# Reshaping a minibinder against a bacterial EIIB domain

The binder covers a target surface where a glycine-rich loop runs into a helix bearing both hydrophobic and polar side chains, with a strand and another loop at the margins. The target is a bacterial phosphotransferase system EIIB component type 2/3 domain-containing protein, and the binder is a helical miniprotein of 71 residues.

Target sequence: MATSIPASSVDTIIFACEAGIGSSIMGVNALKKKLKAAGLSVNVIHKPVRAVPASAKVVVAHKGLADFARKQAPNAVVIAFSQFLNDPVFDKIVESLKTGGDLMEAR

Starting binder: SNEFEEFLRKAKRGERSDEDMEDFIDAFELMRELFENGEVSPAYRDENERYYREFRRAAEEVRRILERRRS

Structure prediction before any mutation:
């Protein structure tokens, strides 16, 4: 149960999705586009929440999946969002990666 | 009852920006690529195919709205 991780150590974000991808595709797209616009090469990998590896370091998930994601990856920083198109948490993730701060757990 | 149809309804009411509509269409194109590349879980095939068809239909409508606003 990690509450933060140095952004400089993050090369991959697992985007945990329901039933393959479903409605989460809008969040995956938003995060990928914001990372690209910021010139960042961090990889966003979408996975069904059941397939999230226990070794995952950072998992982004809709708030309805966040507890399940925490069970799947107990040592990950889990960052929950509530809005698929323009959740402020996506901007916070990108800003931390740009500036080298910490990625913080969000519930 | 799905977020694709809800997006379309709001777009028809003028409640979605051009940028929002472009992002919606881009998200559909991403889903299409995942389907074509076999990157969608086979365990949920029927559900994912239904989402894809619903998303495609909504994206086609959103694209028409964008085209009218740009003409």
């Amino acid at each position: 149960m990690a509450t933060s991780i140095p952004a400089s150590s993050v090369d991959t974000i697992i985007f945990a999705c329901e039933a393959g991808i479903g409605s989460s595709i809008m969040g995956v797209n938003a995060l990928k586009k914001k990372l690209k616009a910021a010139g960042l090469s961090v990889n966003v990998i979408h996975k069904p929440v059941r397939a999230v590896p226990a070794s995952a370091k950072v998992v982004v998930a809709h708030k309805g999946l966040a507890d399940f994601a925490r069970k799947q990856a107990p040592n990950a920083v889990v960052i929950a969002f509530s809005q698929f198109l323009n959740d402020p948490v996506f901007d916070k993730i990108v800003e931390s990666l740009k500036t080298g701060g910490d990625l913080m757990e969000a519930r | 009852s799905n977020e694709f149809e809800e997006f379309l309804r709001k777009a028809k009411r003028g409640e979605r920006s051009d940028e929002d509509m472009e992002d919606f269409i881009d998200a559909f194109e991403l889903m299409r690529e995942l389907f074509e590349n076999g990157e969608v879980s086979p365990a949920y095939r029927d559900e994912n195919e239904r989402y894809y068809r619903e998303f495609r239909r909504a994206a086609e409508e959103v694209r028409r709205i964008l085209e009218r606003r740009r003409s």

All structures and outcomes here are computed predictions, and none has been tested by experiment. Each step makes one or two swaps in the baseline, the best binder so far, and is judged against it.

## Step 1: asparagine 48 to phenylalanine

If asparagine 48 is changed to phenylalanine, the binder is predicted to bind far worse. Asn48, in the binder's third helix, hydrogen bonds to the backbone of target Ala19. A phenyl ring cannot make that bond and needs more room, either of which could explain the loss. The variant cannot be placed reliably on the target, and the baseline stands.

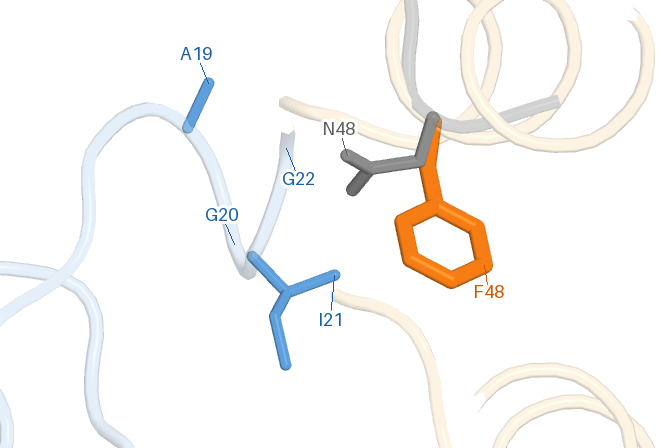
Asparagine 48 to phenylalanine, laid onto the earlier pose, with the old side chain gray, the new one orange and target Ala19 to Gly22 blue. Each close-up shows one of several predicted models, with close polar atoms joined by dashes; only those that persist from model to model count as bonds in the text.

## Step 2: glutamate 3 to glutamine and leucine 30 to tryptophan

Think of glutamate 3 to glutamine with leucine 30 to tryptophan as a large downgrade to predicted binding. Glu3, in the binder's first helix, rests against target Ser23 and Phe84, while Leu30, in its second, meets target Ile25 and Asn29. Tryptophan may be too bulky here, but the variant has no dependable pose and neither swap is tested alone. Both are dropped.

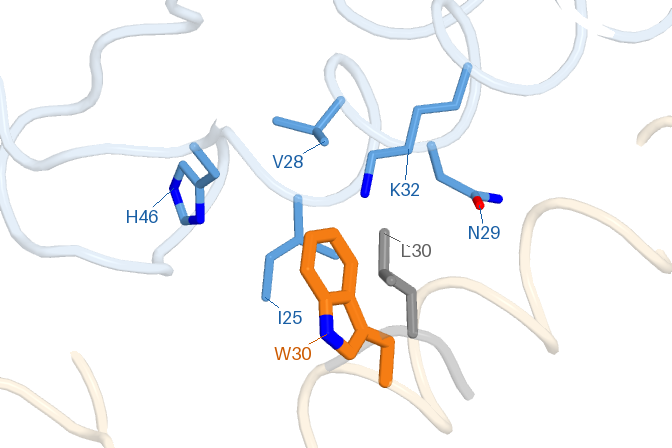
Leucine 30 to tryptophan beside target Ile25, Val28, Asn29, Lys32 and His46.

## Step 3: aspartate 23 to proline and leucine 34 to isoleucine

Aspartate 23 to proline with leucine 34 to isoleucine: a large predicted regression from the baseline. In the binder's second helix, Asp23 forms a salt bridge with target Lys33 and a backbone hydrogen bond with target Asn29, and Leu34 leans on target His46. Proline removes the charge and tends to disrupt helices, while isoleucine branches closer to the backbone than leucine does. No trustworthy complex emerges to distinguish these possible causes, and neither swap is kept.

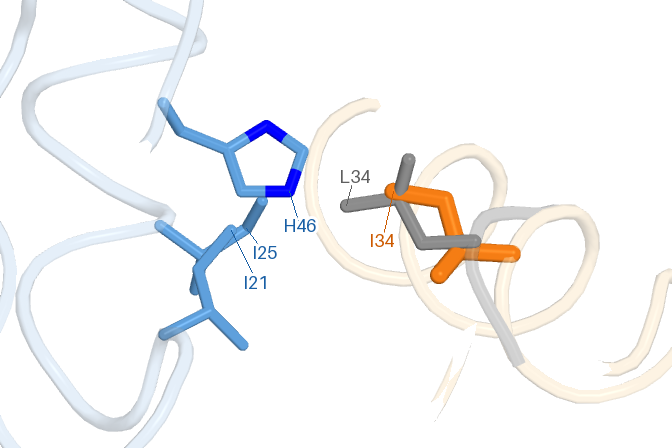
Leucine 34 to isoleucine, laid onto the earlier pose, near target Ile21, Ile25 and His46.

## Step 4: tyrosine 51 to glutamate

If tyrosine 51 is changed to glutamate, the binder is expected to bind far better. Tyr51, in the binder's third helix, simply lies against target Gly22. Glu51 keeps that contact and adds a hydrogen bond to the glycine's backbone. Backbone amides near the start of a helix often welcome a negative group, which may explain the gain.

Elsewhere, binder Phe4 now reaches target Ile25, binder Asp20 meets target Leu85, and binder Asn48 meets target Gly20. Glu51 joins the baseline.

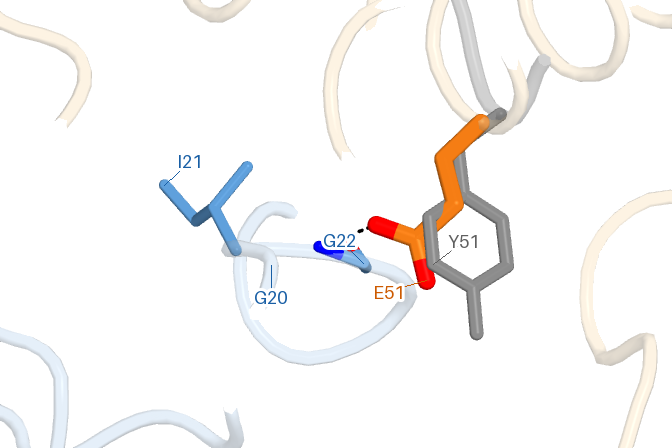
Tyrosine 51 to glutamate beside target Gly20, Ile21 and Gly22.

## Step 5: phenylalanine 4 to aspartate

Think of phenylalanine 4 to aspartate as a severe downgrade to modelled binding. From the binder's first helix, Phe4 covers target Ser23, Ile25 and Met26, whereas Asp4 only grazes Ser23 and Met26. A short, charged side chain probably suits this largely hydrophobic patch poorly. Binder Ser1 gains a hydrogen bond to target Ser23 and binder Ala27 reaches target Ile25, but binder Glu51 loses its bond to target Gly22. Phe4 stays.

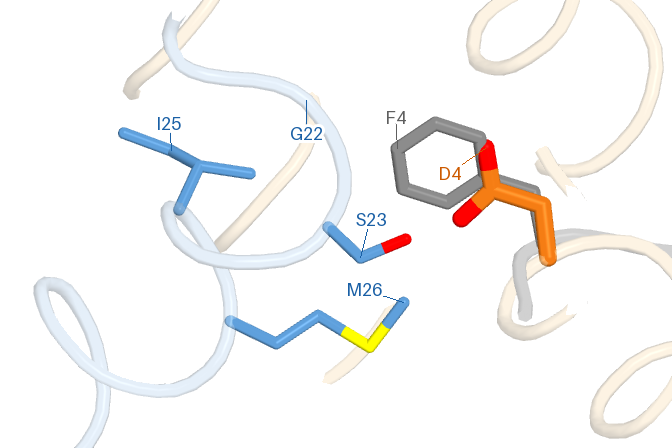
Phenylalanine 4 to aspartate with target Gly22, Ser23, Ile25 and Met26.

## Step 6: aspartate 23 to tryptophan

Aspartate 23 to tryptophan: a steep regression in computed binding. The new ring lies on target Ala30 and Lys33, giving up the salt bridge and the backbone hydrogen bond to target Asn29. Farther away, binder Phe4 leaves target Ile25 and binder Glu51 loses its packing against target Gly22, suggesting that the large ring shifts the binder. The baseline is unchanged.

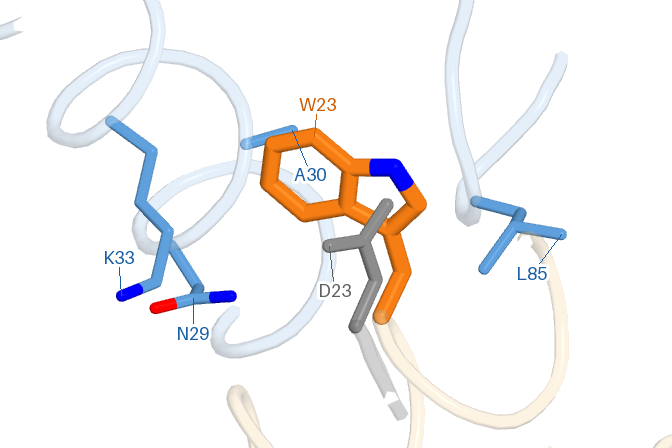
Aspartate 23 to tryptophan near target Asn29, Ala30, Lys33 and Leu85.

## Step 7: glutamate 51 to methionine

If glutamate 51 is changed to methionine, the binder is predicted to bind worse. Met51 still touches target Gly22 but makes no hydrogen bond to it, and binder Asn48 loses contact with target Gly20. Tyrosine and methionine both reach the glycine and both trail glutamate, so the carboxylate's bond seems to matter more than contact alone. Glu51 is retained.

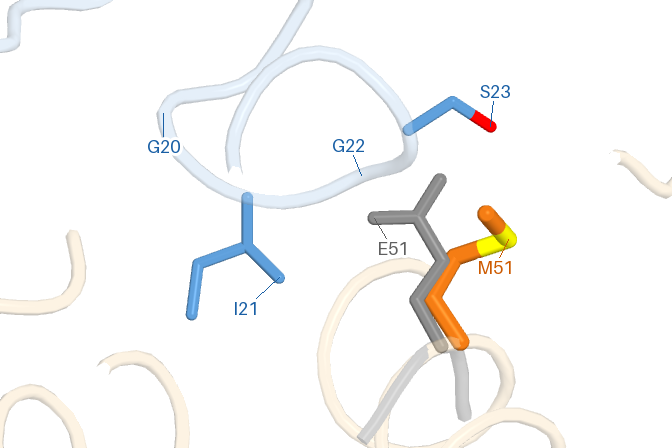
Glutamate 51 to methionine beside target Gly20 to Ser23.

## Step 8: serine 41 to valine and tyrosine 44 to glutamine

Think of serine 41 to valine with tyrosine 44 to glutamine as roughly neutral for predicted binding. Both sit in the binder loop between the second and third helices. Ser41 has no lasting contact with the target, and Val41 only brushes target Ala19 and Pro48. Tyr44 rests on both of those residues, while Gln44 keeps just Ala19.

Binder Asn48 and Glu51 also lose their hydrogen bonds to the backbone of target Ile21 and Gly22, so the contacts do not explain the even result. Neither swap is carried forward.

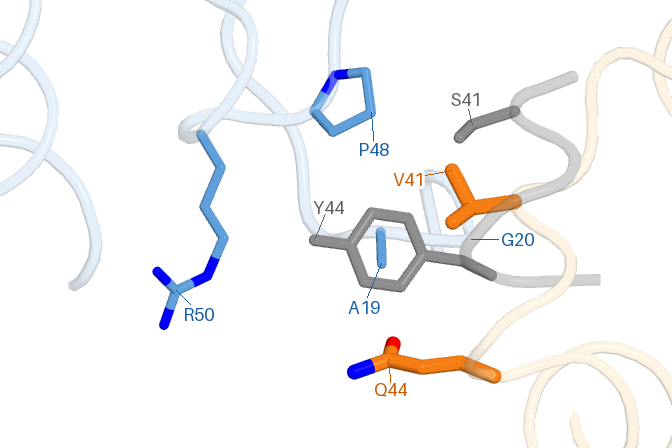
Tyrosine 44 to glutamine and serine 41 to valine with target Ala19, Gly20, Pro48 and Arg50.

## Step 9: phenylalanine 24 to leucine

Phenylalanine 24 to leucine: a predicted regression from the baseline. Phe24, in the binder's second helix, presses against target Met26, which the smaller leucine scarcely reaches. Binder Asp23 also loses its backbone bond to target Asn29, and binder Asn48 its contact with target Gly20. The position appears to need reach as well as hydrophobicity, and Phe24 stays.

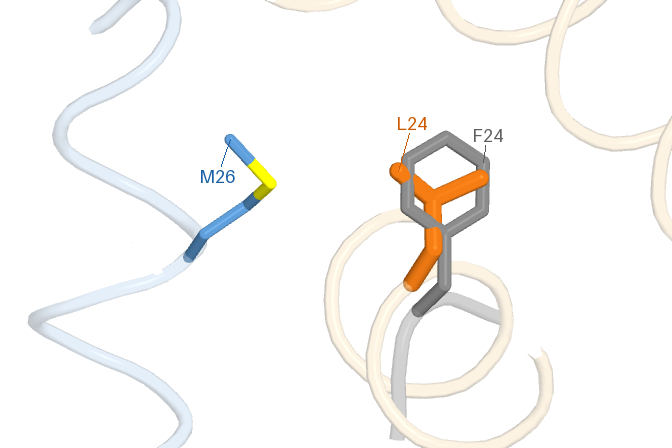
Phenylalanine 24 to leucine next to target Met26.

## Step 10: phenylalanine 4 to leucine

If phenylalanine 4 is changed to leucine, the binder is expected to bind worse. Leu4 misses target Ile25 and only skims target Ser23 and Met26, and binder Asp20 parts from target Leu85. New contacts from binder Ala27 to target Ile25 and from binder Tyr44 to target Arg50 do not make up the difference. Leucine costs less than aspartate does, consistent with a site that prefers a side chain both hydrophobic and large. The baseline keeps Phe4.

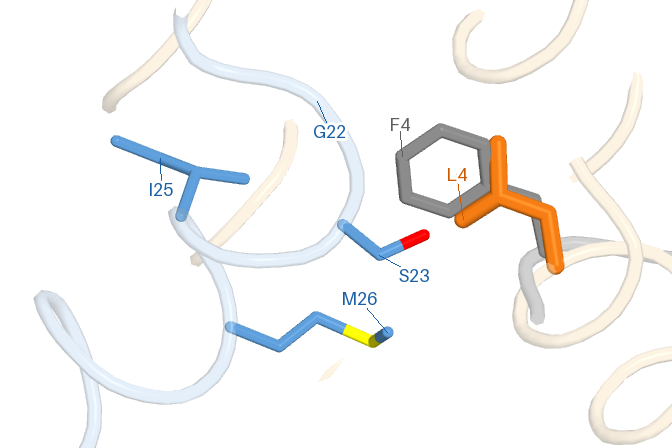
Phenylalanine 4 to leucine with target Gly22, Ser23, Ile25 and Met26.

## Step 11: tyrosine 44 to phenylalanine

Think of tyrosine 44 to phenylalanine as a major downgrade to computed binding. Only a hydroxyl is removed, yet the ring moves from target Ala19 and Pro48 to target Gly20 and Ile21. Binder Glu51 loses its bond to target Gly22, binder Phe4 leaves target Ile25, and binder Asp20 leaves target Leu85.

Glutamine is tolerated here in step 8, alongside Val41, so the tyrosine hydroxyl itself seems dispensable. A wholly nonpolar ring may instead settle where it disturbs the interface. Tyr44 remains.

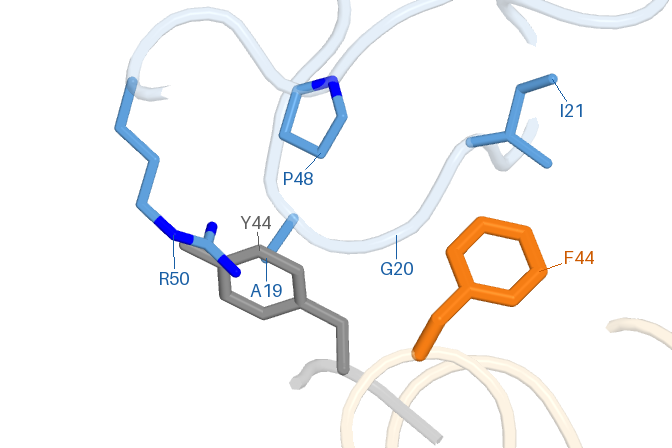
Tyrosine 44 to phenylalanine among target Ala19, Gly20, Ile21, Pro48 and Arg50.

## Step 12: aspartate 23 to leucine

Aspartate 23 to leucine: a predicted improvement on the baseline. Leu23 trades the salt bridge and backbone hydrogen bond for packing against target Lys33, Leu85 and Asn86. Binder Asp26 now also lies against target Lys33, and binder Tyr44 hydrogen bonds to target Arg50.

The lost charge alone is therefore unlikely to explain the tryptophan result. Leucine plausibly fits between the target's helix and neighbouring loop in a way the larger ring cannot, and unlike proline it suits a helix. Leu23 joins the baseline.

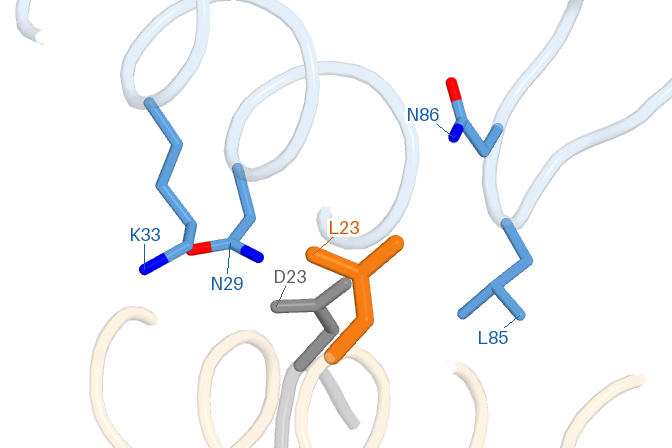
Aspartate 23 to leucine near target Asn29, Lys33, Leu85 and Asn86.

## Step 13: methionine 31 to phenylalanine and asparagine 48 to phenylalanine

If methionine 31 and asparagine 48 are both changed to phenylalanine, the binder is predicted to bind far worse. In the baseline, Met31 of the binder's second helix touches target Ile21 and Ile25, and binder Asn48 bonds to the backbone of target Ile21. The variant's position on the target is too uncertain to read contacts from. Step 1 casts suspicion on Phe48, though this pair cannot separate the effects. The baseline stands.

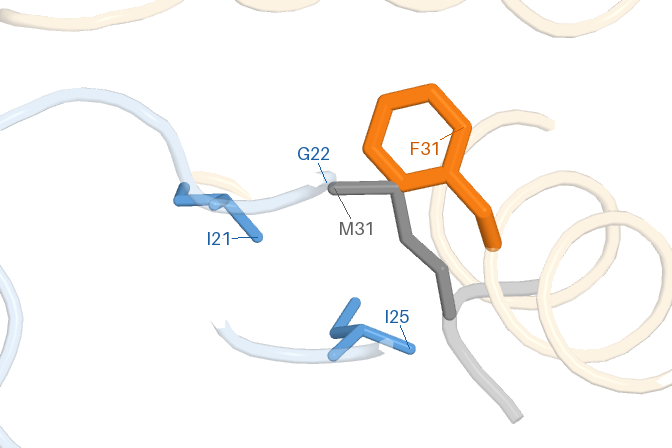
Methionine 31 to phenylalanine beside target Ile21, Gly22 and Ile25.

## Step 14: methionine 31 to phenylalanine and phenylalanine 55 to methionine

Think of methionine 31 to phenylalanine with phenylalanine 55 to methionine as an upgrade to modelled binding. Phe31 keeps the contacts with target Ile21 and Ile25, and Met55, in the binder's third helix, keeps the contact with target Ile25. Binder Glu39 gains a backbone hydrogen bond to target His46, while binder Asp26 loses its packing on target Lys33 but still forms a salt bridge with it.

Exchanging the ring and the flexible chain may improve the fit around target Ile25, although neither swap can be credited alone. Both enter the baseline.

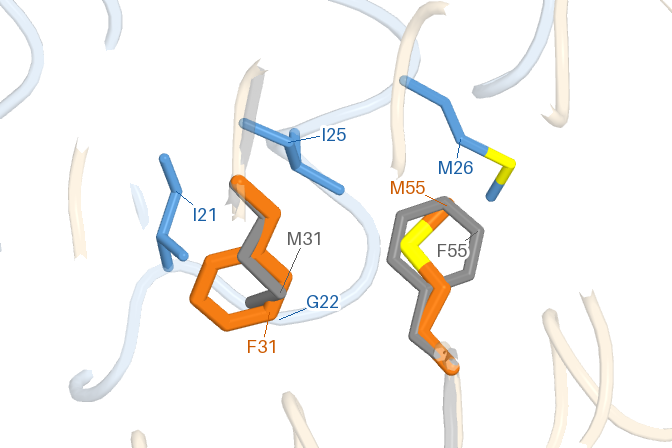
Methionine 31 to phenylalanine and phenylalanine 55 to methionine with target Ile21, Gly22, Ile25 and Met26.

## Step 15: asparagine 48 to phenylalanine

Asparagine 48 to phenylalanine, on the updated baseline: a large regression in predicted binding. Phe48 touches target Ile21 but gives up asparagine's hydrogen bond to that backbone and its contact with target Gly20. Binder Glu51 picks up a bond to target Ile21, yet binder Leu23, Glu39 and Tyr44 lose their links to target Lys33, His46 and Arg50, respectively. Every variant carrying Phe48 fares much worse, suggesting that this site needs a small polar group. Asn48 stays.

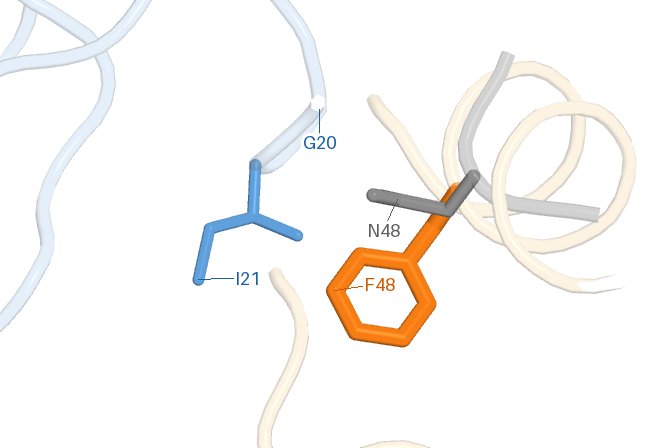
Asparagine 48 to phenylalanine beside target Gly20 and Ile21.

## Step 16: leucine 30 to valine and glutamate 39 to glutamine

If leucine 30 is changed to valine and glutamate 39 to glutamine, the binder is expected to bind far worse. Leu30 spans target Ile25, Val28 and Asn29, while the shorter valine reaches only Ile25. In the binder's loop, Gln39 loses the backbone bond to target His46. Binder Leu23 also slips off target Lys33 and Asn86, and binder Tyr44 loses its bond to target Arg50. Either swap could be responsible, and both are discarded.

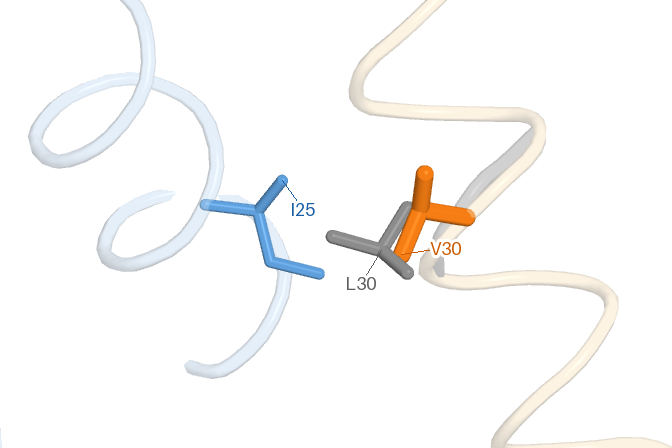
Leucine 30 to valine next to target Ile25, with the old binder laid onto the new pose.

## The resulting design

The best design comes from step 14 and is predicted to bind far better than the start, with a confidently modelled interface. It carries aspartate 23 to leucine, methionine 31 to phenylalanine, tyrosine 51 to glutamate and phenylalanine 55 to methionine.

Final binder: SNEFEEFLRKAKRGERSDEDMELFIDAFELFRELFENGEVSPAYRDENEREYREMRRAAEEVRRILERRRS

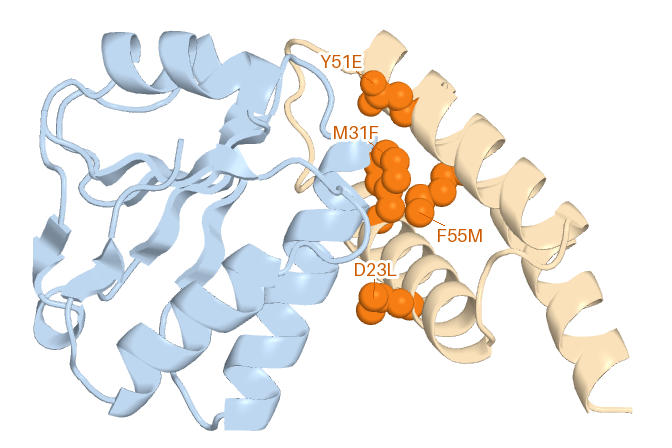
The whole final complex, with the target pale blue, the binder pale orange and the side chains that differ from the start as orange spheres.

## What this target wants from a binder

At the target's glycine-rich loop, the predictions favor polar side chains that bond to the backbone: binder Asn48 for target Ile21 and binder Glu51 for target Gly22. Nearby, binder position 44 seems to need a polar tip, as tyrosine provides.

Around target Ile25 and Met26, they favor substantial hydrophobic side chains: binder Phe4, Phe24 and Leu30, with Phe31 and Met55 taken as a pair. Toward target Lys33 and Leu85, they prefer leucine at binder position 23, while binder Asp26 supplies the salt bridge.

The predictions argue against phenylalanine at binder positions 44 and 48, tryptophan at 23, and smaller side chains at 4 and 24, especially aspartate at 4. Proline at 23 and tryptophan or valine at 30 also warrant caution, although each is tested only alongside another swap.